# A nanobody against an OmpR/PhoB-type domain

The target was a bacterial OmpR/PhoB-type domain-containing protein, with the sequence: MTKQEIKLLKYFVENEGRVIPRSELLEKIWGLPGHINTRAPDQFIRRLRKTFEPDPAQPKYFLTIRDAGYRFVSDTETS

The starting binder was a nanobody (VHH), numbered here sequentially rather than by an antibody scheme: EVQLVESGGGLVQAGGSLRLSCVASGIIVSKALLAWYRQPPGNERDWVATIVGPLAAAADSVKGRFTVSRDNAKNTLYLQMNSLEPEDTATYYCWDYDNDIWGQGTLVTVSS

## The site

One side of the target's site was a helix bearing hydrophobic Ile6, Leu9 and Val13 among charged Lys3, Lys7, Lys10 and Glu14. The other was an aromatic patch of Phe52, Tyr61, Phe62 and Phe72. The binder met the helix with Leu33 of CDR1, Val52 of CDR2, and Trp95, Tyr97 and Asp98 of CDR3, while Leu55 of CDR2 rested on the patch. All structures and binding outcomes here were computed, not measured.

## CDR2 and CDR1

Step 1 combined p.Val52His and p.Leu55Glu in CDR2, and the variant was predicted to behave as a severely compromised binder. It could not be placed reliably on the target. Val52 had touched the target's Leu9 and Val13, and Leu55 the aromatic patch. Polar or charged groups probably suited these greasy surfaces poorly, though the two effects could not be separated.

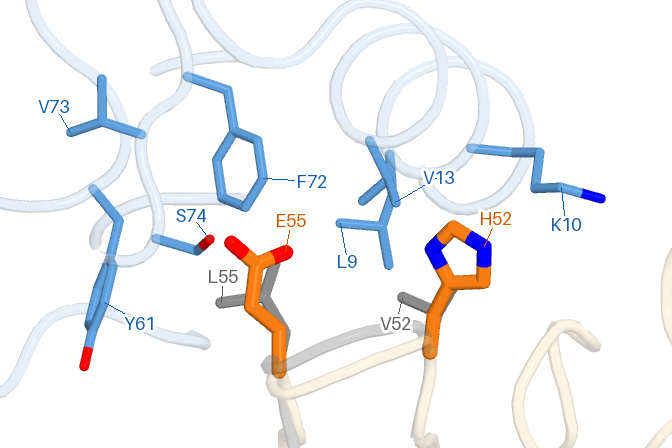
Substitutions p.Val52His and p.Leu55Glu laid onto the earlier pose near target Leu9, Val13, Tyr61 and Phe72, with old side chains gray, new ones orange and target residues blue. Throughout, dashed lines are the polar contacts of just the one model drawn; some don't hold up in repeat predictions, and the text doesn't count them.

Carrying p.Pro54His and p.Ala56Ser in CDR2, the step 2 binder was expected to be weaker than the best design so far, still the starting one. His54 leaned on the target's Ser74, which proline had only grazed, and Ser56 brushed the target's Phe52 as alanine had. These contacts did not explain the decline.

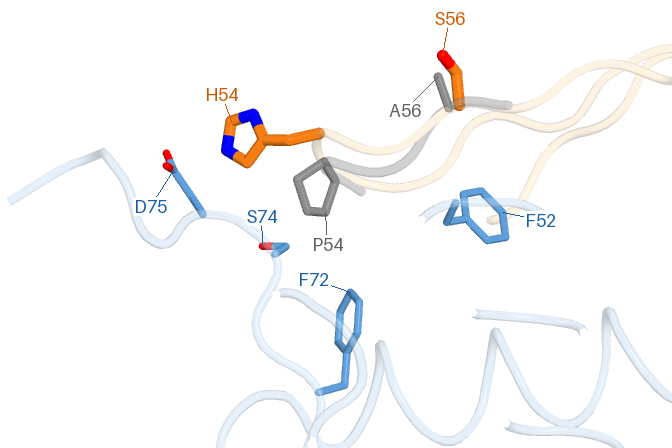
Substitutions p.Pro54His and p.Ala56Ser with target Phe52, Phe72, Ser74 and Asp75.

Once p.Ala58Tyr was made in step 3, the modelled interaction was undermined. Ala58, in CDR2, had made no lasting contact with the target, yet the variant had no dependable binding position. The bulky ring may have disturbed the binder's own loop.

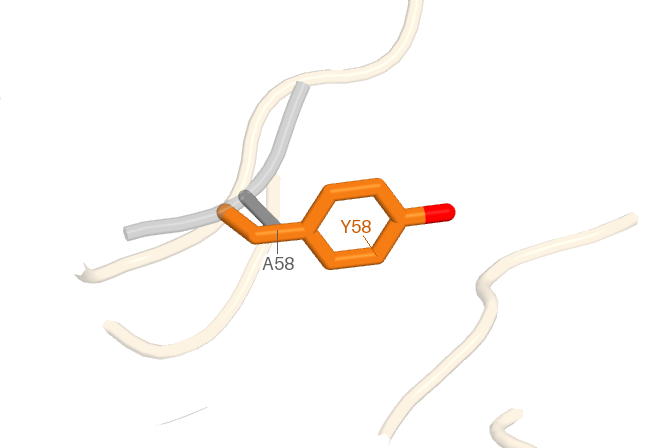
Substitution p.Ala58Tyr, with no target residue close enough to draw.

The step 4 variant, p.Leu33Phe in CDR1 with p.Pro54Gly in CDR2, was computed to be a compromised binder. Phe33 kept the target's Leu9 and Lys10 but traded Ile6 for Val13, and Gly54 lost the faint touch on the target's Ser74. Small packing gains by the binder's Trp47 and Asp98 did not compensate. Either the shifted fit or a floppier loop could have been responsible.

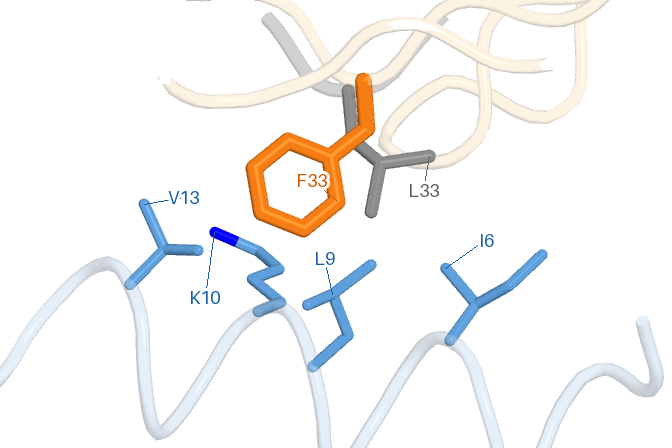
Substitution p.Leu33Phe with target Ile6, Leu9, Lys10 and Val13.

## Positions 54 to 56 of CDR2

Carrying p.Pro54Phe alone, the step 5 binder was predicted to be stronger, and it became the best design so far. Where proline had only skimmed the target's Ser74, phenylalanine lay against Tyr61, Phe72 and Ser74. A large nonpolar ring plausibly covered more of the aromatic patch. The binder's framework Tyr37 also reached the target's Lys3.

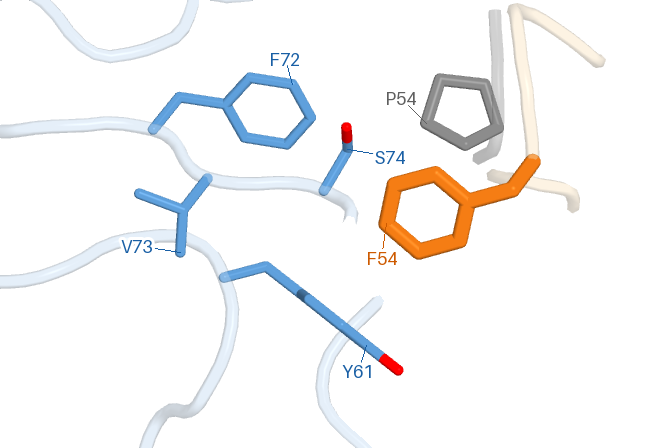
Substitution p.Pro54Phe with target Tyr61, Phe72, Val73 and Ser74.

With p.Ala56Met added in step 6, the computed interaction was undermined relative to the Phe54 design. Methionine, like alanine, only grazed the target's Phe52. A longer, flexible side chain bought no extra packing, although the contacts showed no clear cause for the loss.

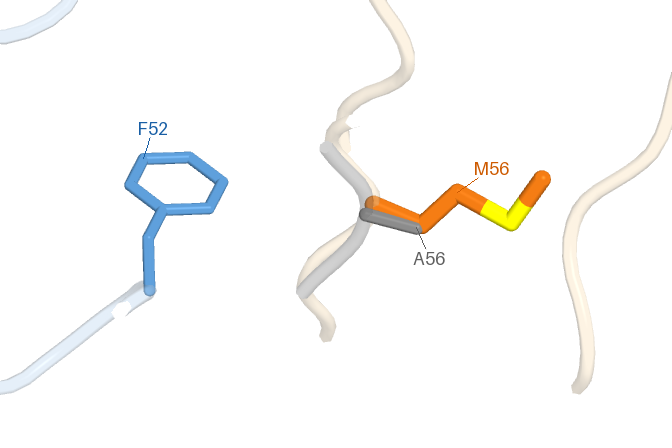
Substitution p.Ala56Met beside target Phe52.

Variant p.Leu55Ile, in step 7, behaved as a severely compromised binder in the prediction. Isoleucine kept leucine's contacts with the target's Phe52 and Phe72 and added Ser74, but the binder's neighbouring Phe54 lost the target's Tyr61 and Phe72. The binder's Tyr37 also left the target's Lys3, which formed a salt bridge with the binder's Asp100 instead. Isoleucine branches closer to the backbone than leucine, which may have pushed the loop out of position.

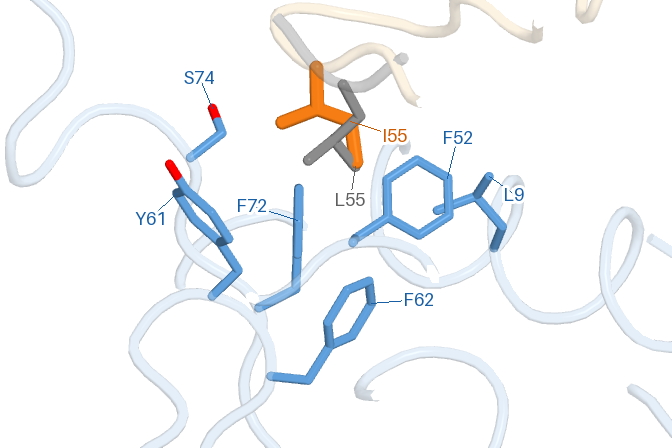
Substitution p.Leu55Ile with target Phe52, Tyr61, Phe62, Phe72 and Ser74.

## CDR3 and the flanks of CDR2

Carrying p.Asp98Tyr in CDR3, the step 8 binder was expected to be far weaker than the best design so far. Asp98 had formed a salt bridge with the target's Lys10 while sitting near the like-charged Glu14. Tyrosine could supply neither charge interaction, and no trustworthy complex emerged. The bridge was probably worth more than any relief from repulsion, though the added bulk may also have hurt.

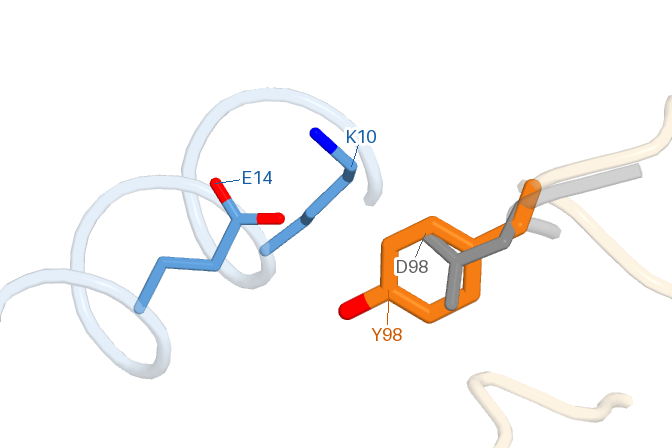
Substitution p.Asp98Tyr with target Lys10 and Glu14.

Once p.Gly53Ala was made in step 9, the predicted interaction was essentially preserved. Glycine at this CDR2 position had no persistent contact, and the new methyl group just reached the target's Val13. It seemed tolerated rather than useful, and was not kept at this stage.

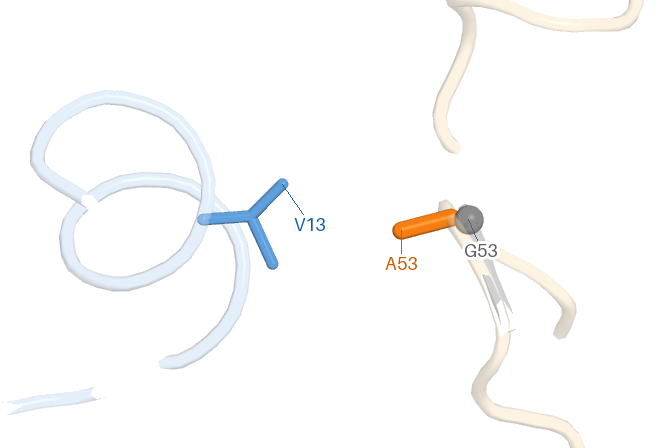
Substitution p.Gly53Ala beside target Val13.

The step 10 variant, p.Phe54Leu with p.Ala57Gly in CDR2, was modelled as roughly equivalent to the best design so far, which stayed in place. Leu54 gave up the target's Tyr61 and Phe72 and only brushed Ser74 and Thr76. Gly57 touched the target's Thr51 and Phe52 more lightly than alanine had, while the binder's Thr50 gained that Phe52 and its Tyr37 lost the target's Lys3. A loss at one position may have offset a gain at the other.

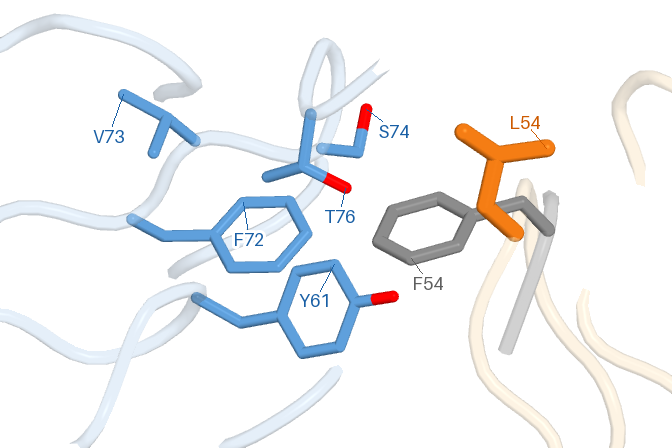
Substitution p.Phe54Leu with target Tyr61, Phe72, Ser74 and Thr76.

## Contacts with the helix and the aromatic patch

Carrying p.Leu33Arg and p.Phe54Tyr, the step 11 binder was predicted to be much weaker. Its position on the target could not be established. Leu33 had nestled against the target's Ile6, Leu9 and Lys10, an unpromising place for a positive charge. Tyrosine added a hydroxyl to the ring that had met the aromatic patch, but its own effect was unknown.

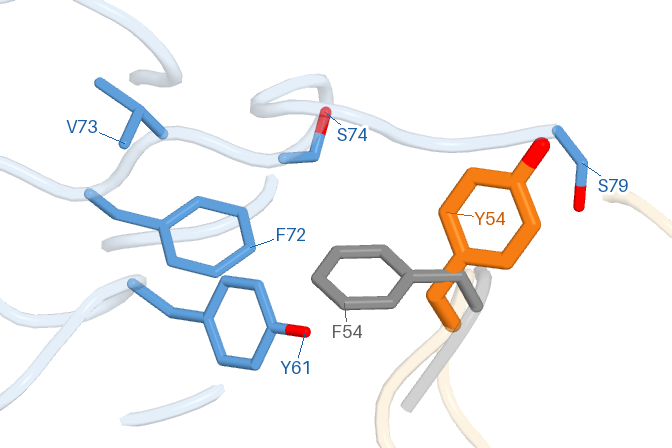
Substitution p.Phe54Tyr laid onto the earlier pose, with target Tyr61, Phe72 and Ser74.

Once p.Phe54His was made in step 12, the modelled interaction was badly undermined. Histidine lay against the target's Asp75 instead of Tyr61, Phe72 and Ser74, and the binder's Tyr37 lost the target's Lys3. A ring alone was evidently not enough, perhaps because the smaller, polar imidazole matched the aromatic patch poorly.

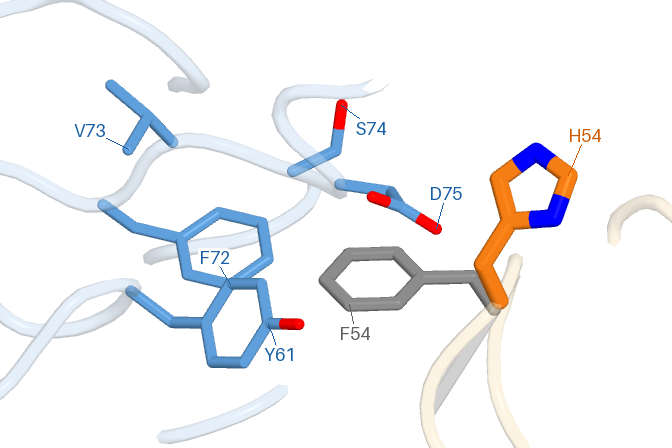
Substitution p.Phe54His with target Tyr61, Phe72, Ser74 and Asp75.

The step 13 variant, p.Ala56Val with p.Asp98Asn, was computed to be a severely compromised binder. No reliable arrangement of the complex was found. Asparagine is close to aspartate in size but lacks the charge that paired with the target's Lys10. That fitted a need for the salt bridge, although valine also added bulk where alanine had skimmed the target's Phe52.

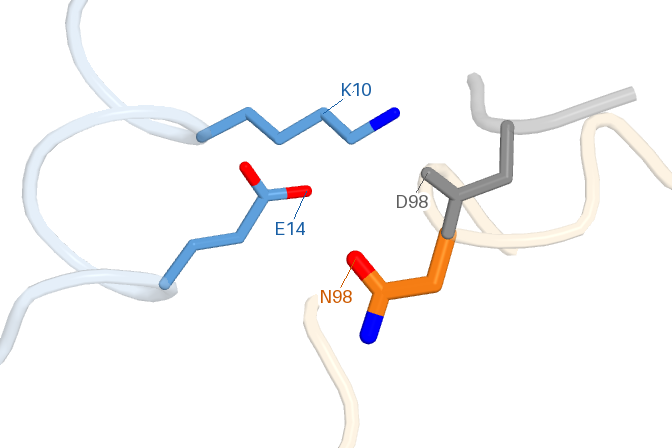
Substitution p.Asp98Asn with target Lys10 and Glu14.

Carrying p.Phe54Leu and p.Asp98Tyr, the step 14 binder was expected to be far weaker than the best design so far. Its placement was again uncertain. It lacked both the ring facing the target's Tyr61 and Phe72 and the charge facing Lys10. Since p.Asp98Tyr alone had caused a large decline, this step revealed little about Leu54.

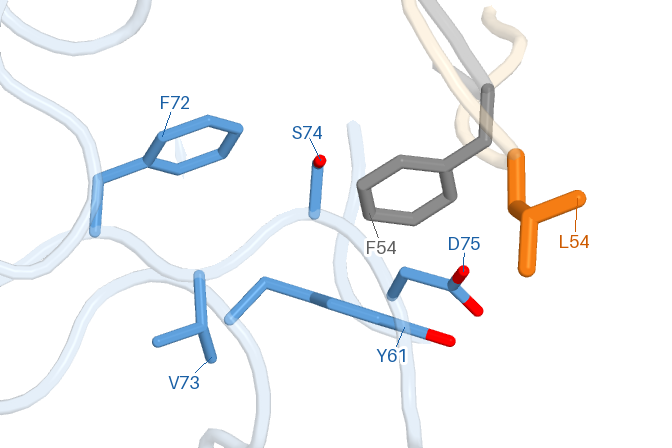
Substitution p.Phe54Leu with target Tyr61, Phe72, Ser74 and Asp75.

## CDR2 and the adjoining framework

Once p.Gly53Ala and p.Ala57Gly were made together in step 15, the predicted interaction was strengthened, and both joined Phe54 in the best design so far. Ala53 grazed the target's Val13, and Gly57 eased off Thr51 and Phe52. The new contacts lay elsewhere: the binder's Trp47 met the target's Thr51, its Thr50 met Phe52, and its Asp60 formed a salt bridge with Lys50. Removing a methyl group may have let this face settle closer. Ala53 alone had been neutral, which pointed to Gly57 or the pairing, but Gly57 was never tested alone.

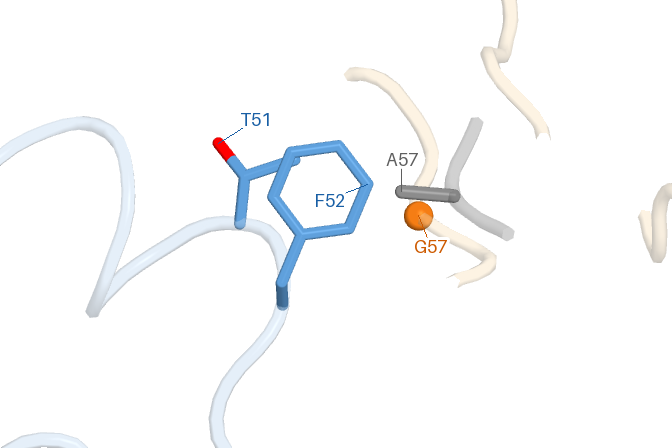
Substitution p.Ala57Gly with target Thr51 and Phe52.

The step 16 variant, p.Phe54Pro with p.Gly57Ala, restored two starting residues and was modelled as a severely compromised binder against the updated design. Pro54 retained only the target's Ser74, losing Tyr61 and Phe72. Ala57 pressed on the target's Thr51 and Phe52 again, while the binder's Asp60 lost its salt bridge to the target's Lys50 and its Lys63 lost a hydrogen bond to that residue's backbone. This was consistent with alanine holding the framework away, though the lost ring probably mattered too.

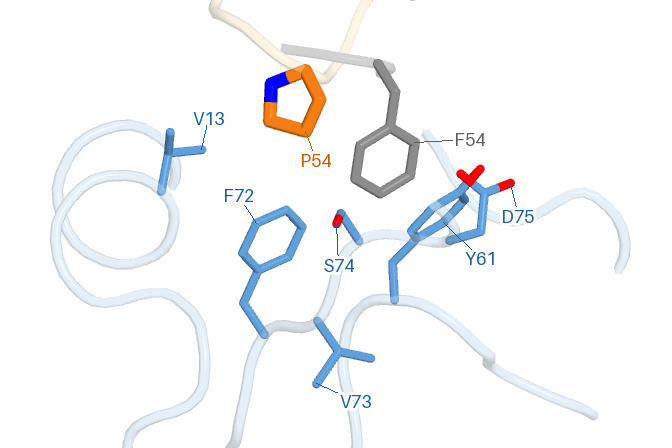
Substitution p.Phe54Pro with target Tyr61, Phe72 and Ser74.

## CDR1, CDR3 and the middle of CDR2

Carrying p.Leu33Val and p.Asp98Ser, the step 17 binder was predicted to be much weaker than the best design so far. The shorter Val33 still reached the target's Lys10 but no longer Ile6 or Leu9. Ser98 offered only a light touch on that lysine in place of a salt bridge. Hydrophobic and electrostatic contacts with the helix were lost together, so neither loss could be singled out.

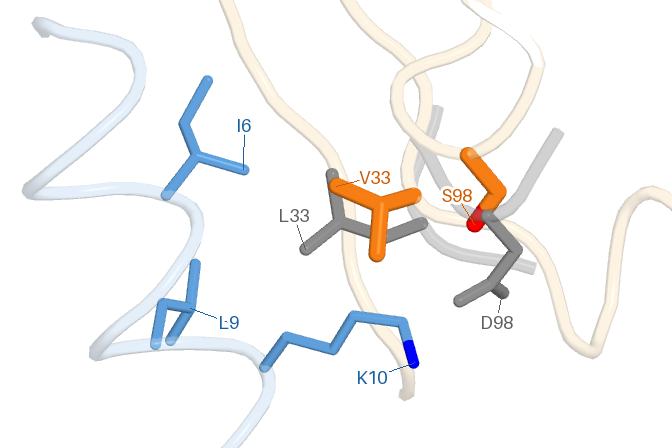
Substitutions p.Leu33Val and p.Asp98Ser with target Ile6, Leu9 and Lys10.

Once p.Leu55Ala and p.Ala58Asn were made in step 18, the computed interaction was badly undermined. Leu55 had spanned the target's Phe52, Tyr61, Phe62 and Phe72, whereas alanine reached only Phe52. Asn58 brushed the target's Thr51 just as Ala58 had. The binder's Lys63 also lost the target's Lys50 backbone, and its Trp95 lost Lys3. The underfilled aromatic patch was the likelier cause, though it was not isolated.

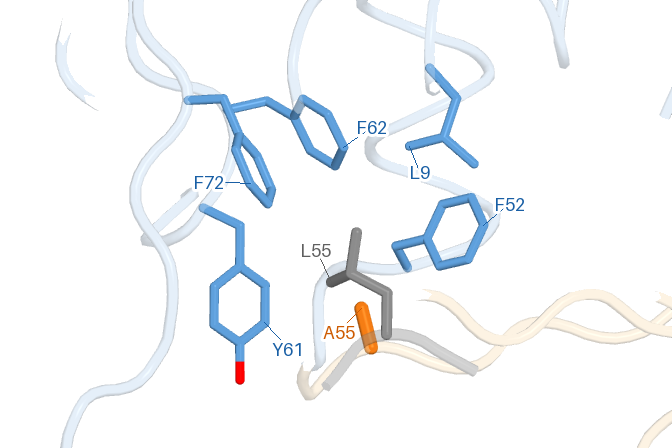
Substitution p.Leu55Ala with target Phe52, Tyr61, Phe62 and Phe72.

## The whole interface

The best design overall came from step 15 and carried p.Gly53Ala, p.Pro54Phe and p.Ala57Gly. It was predicted to bind far better than the starting nanobody, with moderate confidence in the modelled interface.

Its sequence was: EVQLVESGGGLVQAGGSLRLSCVASGIIVSKALLAWYRQPPGNERDWVATIVAFLAGAADSVKGRFTVSRDNAKNTLYLQMNSLEPEDTATYYCWDYDNDIWGQGTLVTVSS

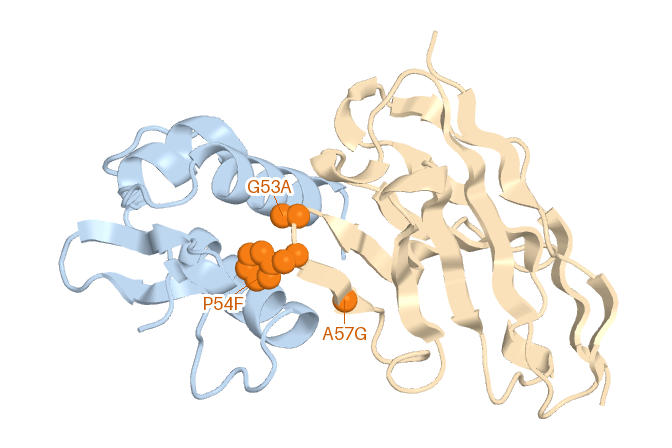
The final complex, with the target pale blue, the binder pale orange and the side chains that differ from the start shown as orange spheres.

On the target's aromatic patch, the predictions favored nonpolar side chains of the right shape: phenylalanine at binder position 54 and leucine at 55. Against the target's helix, the best design kept Leu33 and Val52 on the hydrophobic surface and a negative Asp98 opposite Lys10. The binder's Trp95 and Tyr97 also lay along that helix but were never varied. Small residues were favored at binder positions 56 to 58, with Gly57, paired with Ala53, apparently letting the framework's Asp60 and Lys63 reach the target's Lys50.

The predictions argued against histidine at binder position 54, isoleucine at 55, bulky residues at 56 or 58, and removing the charge at 98. Charged or shortened side chains at 33 and 55, and a polar one at 52, also looked unfavorable, although those were tested only alongside other substitutions.